# Designing a minibinder against a Bradyrhizobium RraB domain protein

A binder at this site has to satisfy several kinds of chemistry at once. The target offers a strand whose backbone needs hydrogen-bond partners, aromatic and methionine side chains that are costly to leave in water, and charges that are costly to remove from it. It is a regulator of ribonuclease activity B domain-containing protein from Bradyrhizobium, and the sequence shown may be just one domain. Nothing here rests on binding measurements: every structure and effect is a prediction.

Target sequence: MCEKRHRSPSSDWPRNSDGDVLRSMAKRGFDFSLPHEIDFNIDFQAWPPPAEAIQLLRSKCQDVKIYDEGQYVQLRINAHVTYEFVIRTQADFSEQMKAFGGVCESWGVFYMPFKPEA

Starting binder, 72 residues: MKFKLEIIENEDGRLALILIVEDEEDKEPMIFAMQSRNPKRLLEELKNYNPPIYEFFKENGYDIEIEIEEVE

The binder's strand 3 pairs with the target's backbone at W107, V109 and Y111. Strands 1 and 2 lie against the target helix bearing S17 to R28, while helix 1 faces the target's sheet. Each variant is made from, and compared with, the best design so far, called the parent sequence. Mutations are always in the binder.

## Helix 1 and the binder's sheet

The mutation Y49->I, in helix 1, is expected to reduce affinity sharply. The tyrosine rests against target R76, F110 and M112 and hydrogen-bonds to the backbone of F110. Isoleucine only grazes target D39, R76 and F110. It probably suffers from giving up the ring's packing while offering nothing to the polar groups nearby.

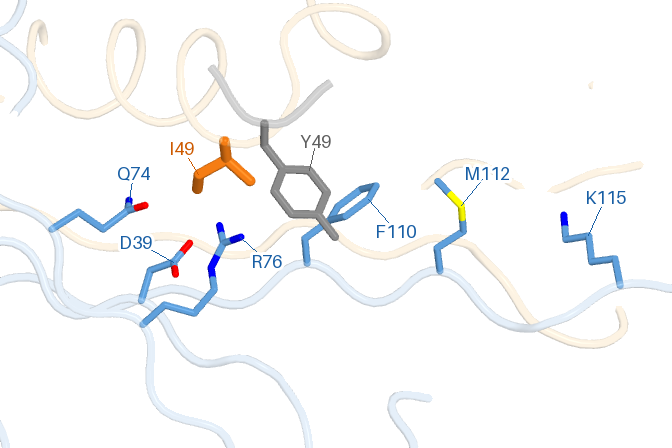
Y49->I near target R76, F110 and M112, with the old side chain in gray, the new one in orange and target residues in blue. These views use one predicted model apiece and draw its polar contacts as dashes; a bond that most other predictions lack is treated as absent in the text.

On strand 2, R14->Y is predicted to be highly damaging. The arginine lies loosely near target S17, D18, Q90 and E105, whereas tyrosine packs against S17. Such light contacts do not explain so large an effect, though removing a positive charge near two carboxylates may contribute.

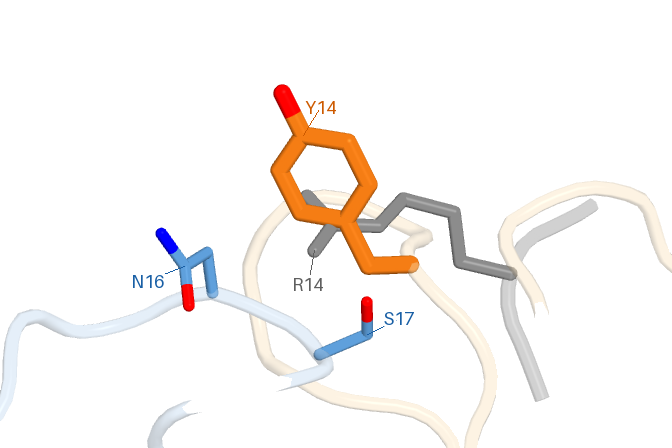
R14->Y beside target N16 and S17, with the old binder laid onto the new pose.

The strand 3 variant F32->L is expected to be a much weaker binder. Both side chains pack on target F110, so the local contacts offer little explanation. Farther away, binder I8 and N10 lose their contacts with target D20, which suggests a shift in how the sheet sits.

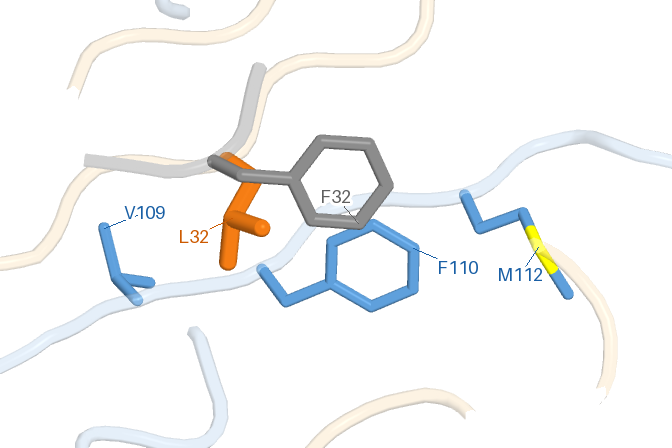
F32->L with target V109, F110 and M112.

E45->P, in helix 1, is expected to reduce affinity. Although it sits near the like charge of target D39, the glutamate hydrogen-bonds to target N41, Y72 and Q74 and packs on Y72 and F110. Proline makes only glancing contact, cannot supply those bonds and may also distort the helix.

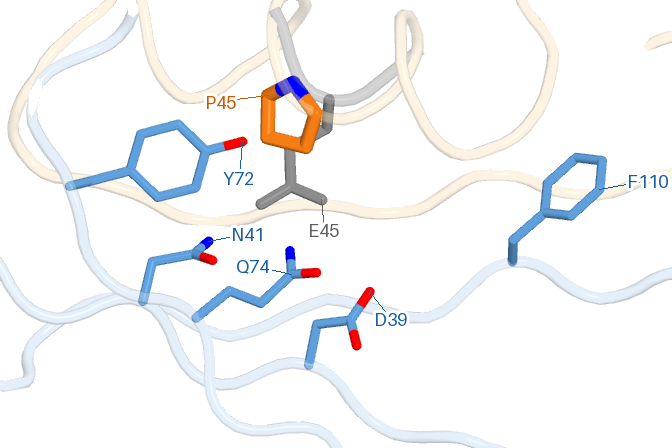
E45->P among target D39, N41, Y72, Q74 and F110.

A weaker binder is also expected from I20->E on strand 2. Isoleucine packs against target R28, and glutamate keeps that contact while adding a salt bridge. An exposed ion pair may not repay the cost of replacing a hydrophobic residue well suited to a strand.

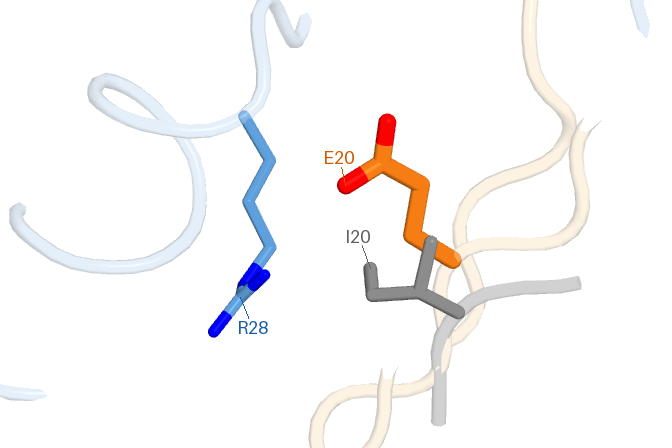
I20->E next to target R28.

Back in helix 1, R41->V is predicted to be damaging. The arginine forms a salt bridge with target D43 and leans on Y72. Valine still reaches target Y72 and packs on N41, but the lost charge pair and its poorer fit to a helix are plausible costs.

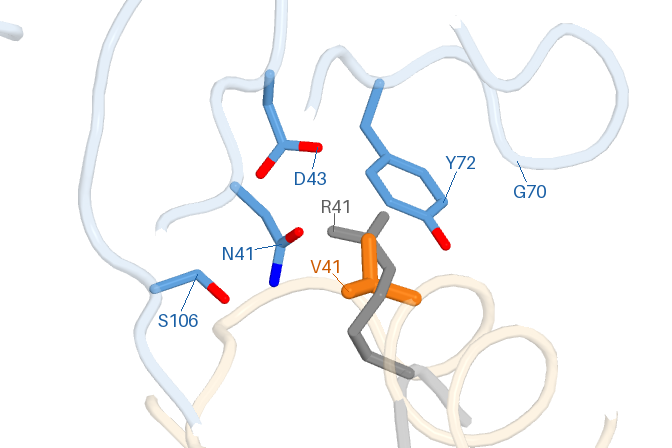
R41->V with target N41, D43 and Y72.

## The first hairpin loop and helix 1

E11->V, in the loop between strands 1 and 2, is predicted to be tolerated, with little change either way. Neither residue makes a lasting contact with the target, which probably accounts for the indifference. The starting design remains the parent sequence.

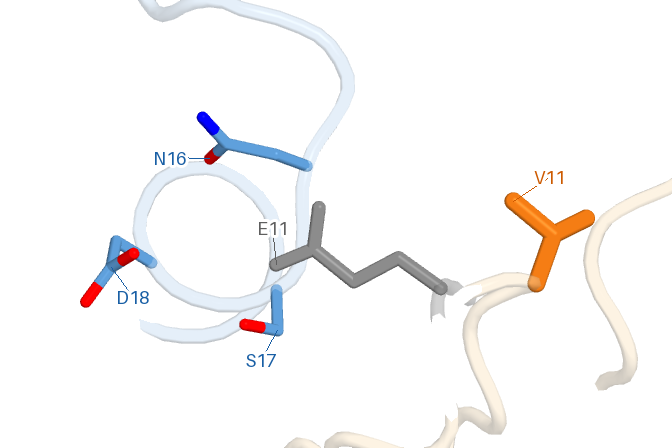
E11->V in the vicinity of target N16, S17 and D18.

Y49->N is expected to enhance affinity, and this variant becomes the parent sequence. In place of the tyrosine's contacts with target R76, F110 and M112, asparagine hydrogen-bonds to target Y67 and Q74. Elsewhere, binder D23 and M30 now pack on target F114, and binder M1 on P116. Taken with the isoleucine result, this suggests that the position benefits from a hydrogen-bonding group, and that a compact one suits it better than a large ring.

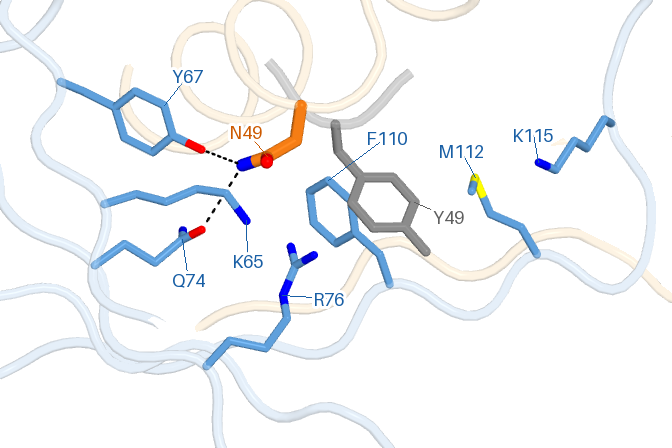
Y49->N with target Y67, Q74, R76, F110 and M112.

## The strands and their neighbours

Together, N10->L, E28->M and A33->K are expected to reduce affinity greatly. On strand 1, leucine trades the asparagine's contact with target N16 and hydrogen bond to D20 for packing on S17. In the loop before strand 3, methionine keeps the contact with target P113 but loses the bond to Y111.

On strand 3, lysine retains the alanine's backbone pairing with target V109 and its contact with M25, and extends to V21 and W107. A charge in such hydrophobic surroundings could be costly, but no single mutation can be assigned the blame.

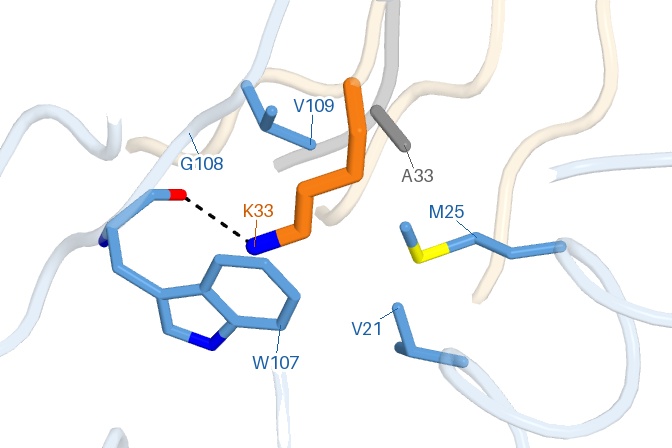
A33->K among target V21, M25, W107, G108 and V109.

M34->S, also on strand 3, is predicted to be severely damaging. Methionine brushes target V21, N41 and S106 to G108, and serine brushes the same residues except V21. That small difference hardly explains the result; the methionine may instead support the binder's own packing.

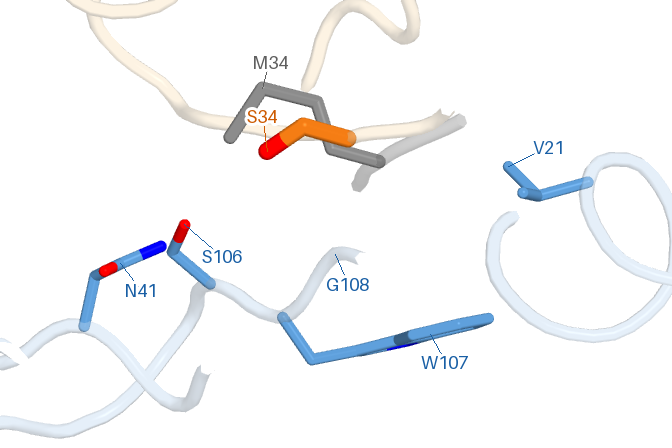
M34->S near target V21, N41, S106, W107 and G108.

With R14->T, the variant is expected to be a far weaker binder. In this parent sequence, the arginine hydrogen-bonds to target S17 and forms a salt bridge with D18. Threonine has neither its reach nor its charge, but the variant cannot be placed reliably on the target, so its contacts are unknown.

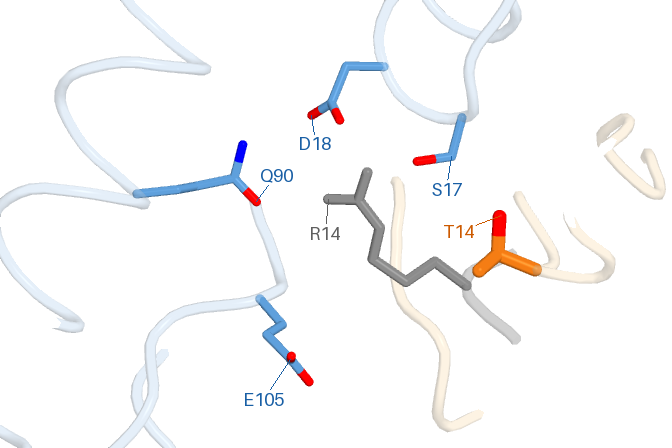
R14->T with target S17, D18, Q90 and E105.

The combination N10->R, Q35->A and E44->Q is predicted to be advantageous, and all three mutations pass into the parent sequence. Arginine at position 10 turns a hydrogen bond with target D20 into a salt bridge and packs on R15 and N16, despite the nearby positive charge of R23. Position 44, in helix 1, only skims target G70 and Y72 before and after.

Alanine at position 35 keeps the backbone bonds to target S106 and W107 but gives up the glutamine's bonds to D18, Q90 and the E105 backbone. Binder R14 picks up those last two partners, perhaps using the vacated room. The benefit cannot be credited to any one mutation.

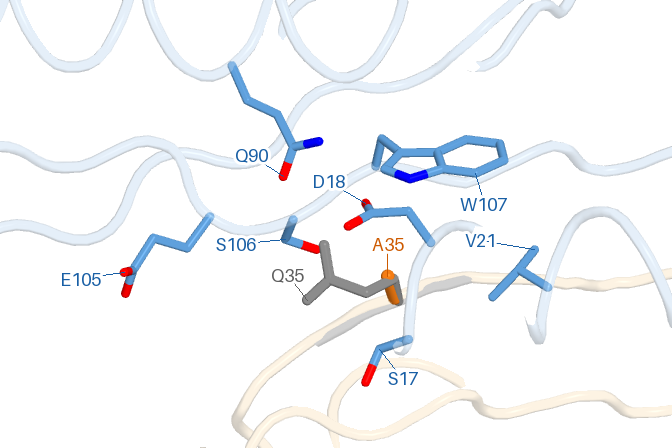
Q35->A with target D18, Q90, E105, S106 and W107.

Little change in affinity is expected from M30->I, I31->L and N50->Y together. On strand 3, isoleucine at position 30 keeps target M112 and exchanges P113 and F114 for F110, while leucine at position 31 preserves the packing on R28 and the pairing with Y111. In the loop after helix 1, the new tyrosine hydrogen-bonds to target R76 and packs on F110, where asparagine had only faint contacts with M112 and P116. Gains and losses may cancel, and none of the three is kept.

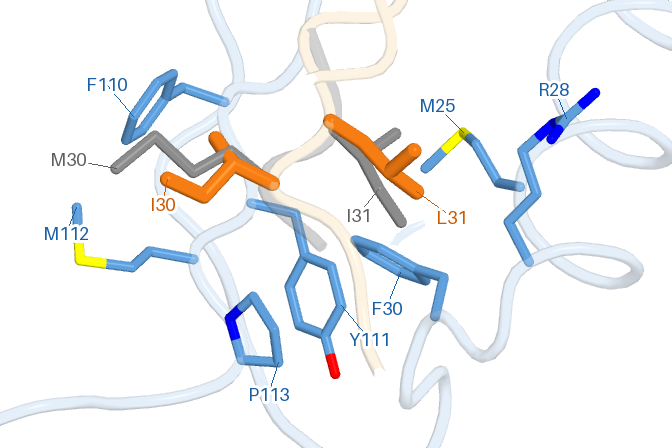
M30->I and I31->L against target R28, F110, Y111, M112 and P113.

A35->K is predicted to be tolerated without benefit, so alanine stays. The backbone bonds persist, and lysine adds packing, a salt bridge with target D18 and a hydrogen bond to Q90. However, binder R14 loses its bonds to those same residues, pairing with the charge of E105 instead. The two side chains appear to compete for the same partners.

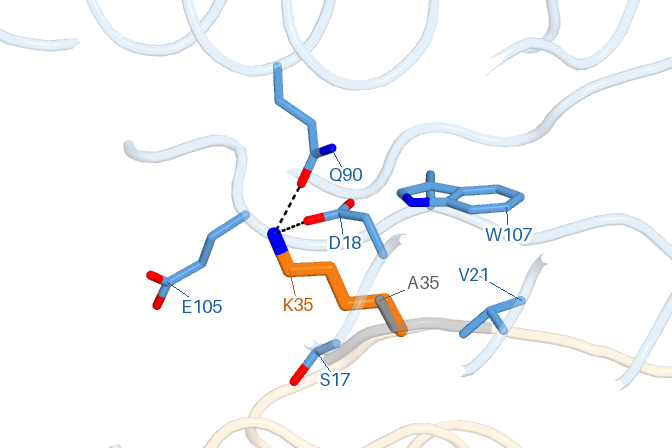
A35->K with target S17, D18, Q90, E105 and W107.

## From helix 1 back across the sheet

In helix 1, N48->D is expected to leave affinity about the same and is not carried forward. Aspartate keeps the packing on target Y67 and the hydrogen bond to Y72, but loses the bond to the E69 backbone and brings a like charge near that glutamate. Added packing on Y72 may compensate.

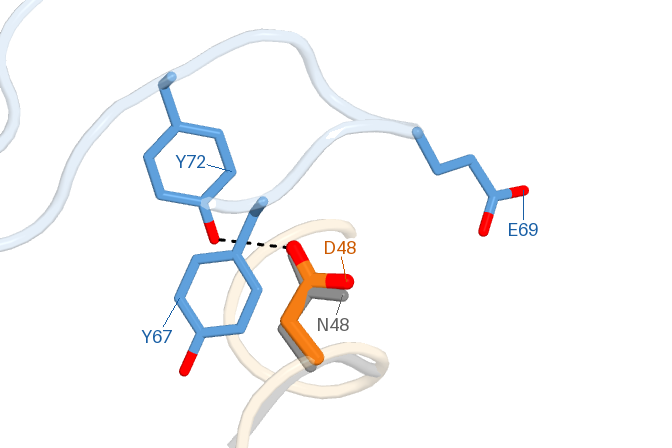
N48->D beside target Y67, E69 and Y72.

Made in the current parent sequence, F32->L is predicted to be tolerated, though with no gain to warrant keeping it. Leucine holds on to target F110 and loses M112, while binder M30 also comes to pack on F110. The same mutation was predicted to be very damaging in the starting design, so its effect seems to depend on the rest of the interface.

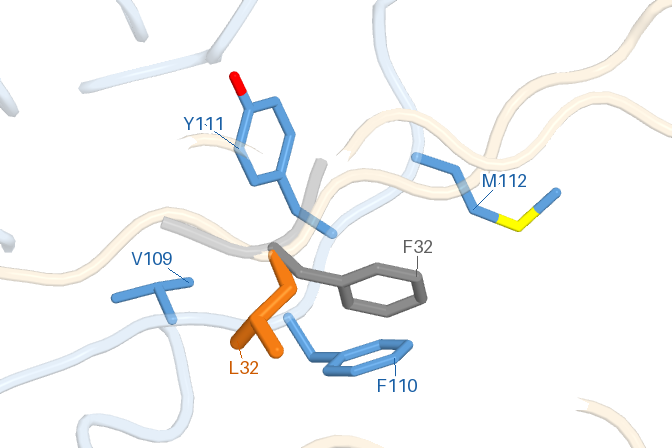
F32->L with target V109, F110, Y111 and M112.

R14->S is expected to reduce affinity drastically. By now the arginine forms a salt bridge with target D18 and hydrogen-bonds to Q90 and the E105 backbone, while its own backbone bonds to S17. Serine merely grazes S17. As with tyrosine and threonine, the likely deficit is a long, positive side chain for this acidic patch.

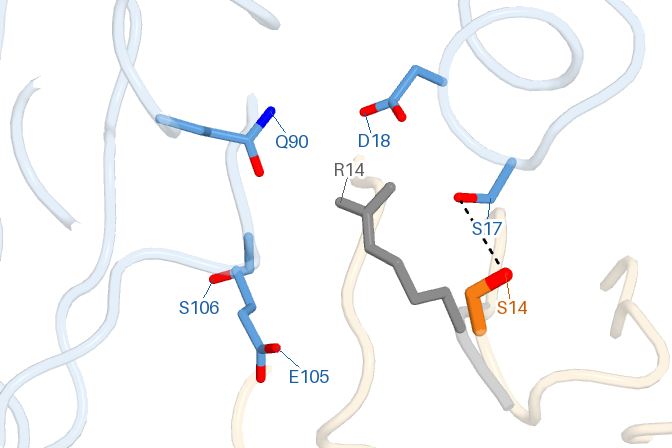
R14->S with target S17, D18, Q90 and E105.

For F32->Y, the expectation is a binder of roughly equal strength, and the parent sequence is retained. Tyrosine packs on target F110, loses the phenylalanine's contact with M112 and forms no new hydrogen bond. In this background, covering F110 appears to be enough.

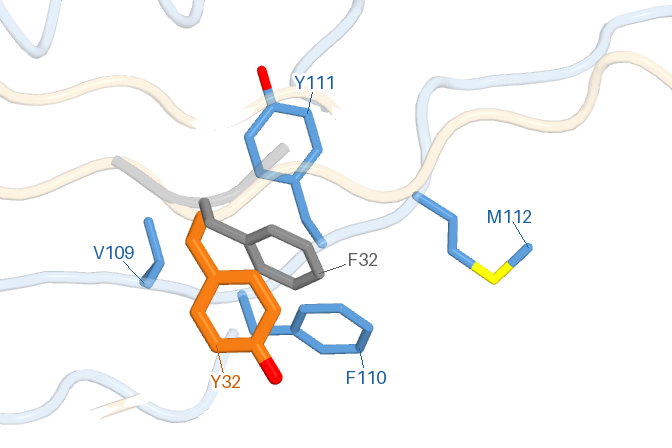
F32->Y with target V109, F110, Y111 and M112.

## What the target asks of a binder

The best design carries N10->R, Q35->A, E44->Q and Y49->N. It is expected to be a stronger binder than the starting design, and its interface is modelled with confidence.

Final binder: MKFKLEIIEREDGRLALILIVEDEEDKEPMIFAMASRNPKRLLQELKNNNPPIYEFFKENGYDIEIEIEEVE

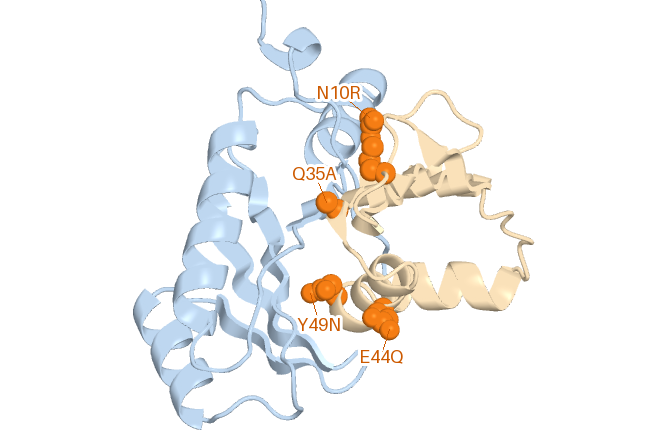
The final complex, with the target in pale blue, the binder in pale orange and the side chains that differ from the start as orange spheres.

The predictions favor a binder whose positions 31, 33 and 35 pair with the target's backbone, with hydrophobic side chains at 30 to 32 covering target F110 to F114. They favor methionine over serine at binder position 34, and isoleucine over glutamate at 20, against target R28.

The clearest side-chain preference is for binder R14, facing target D18, Q90 and E105. Arginine at binder position 10, opposite target D20, and alanine at 35 belong to a favorable combination, although their separate contributions are unknown. Along helix 1, the predictions favor polar partners for the target's sheet: binder R41 for target D43, binder E45 for target N41 and Q74, and binder N49 for target Y67 and, in the final model, R76.

They argue against replacing binder R14 with a neutral residue, putting proline at 45 or placing branched hydrophobic residues at 41 or 49. Lysine at 33 is suspect, though never tested alone. Finally, an added salt bridge brings no predicted gain here when it replaces a hydrophobic strand residue or takes a neighbour's partner.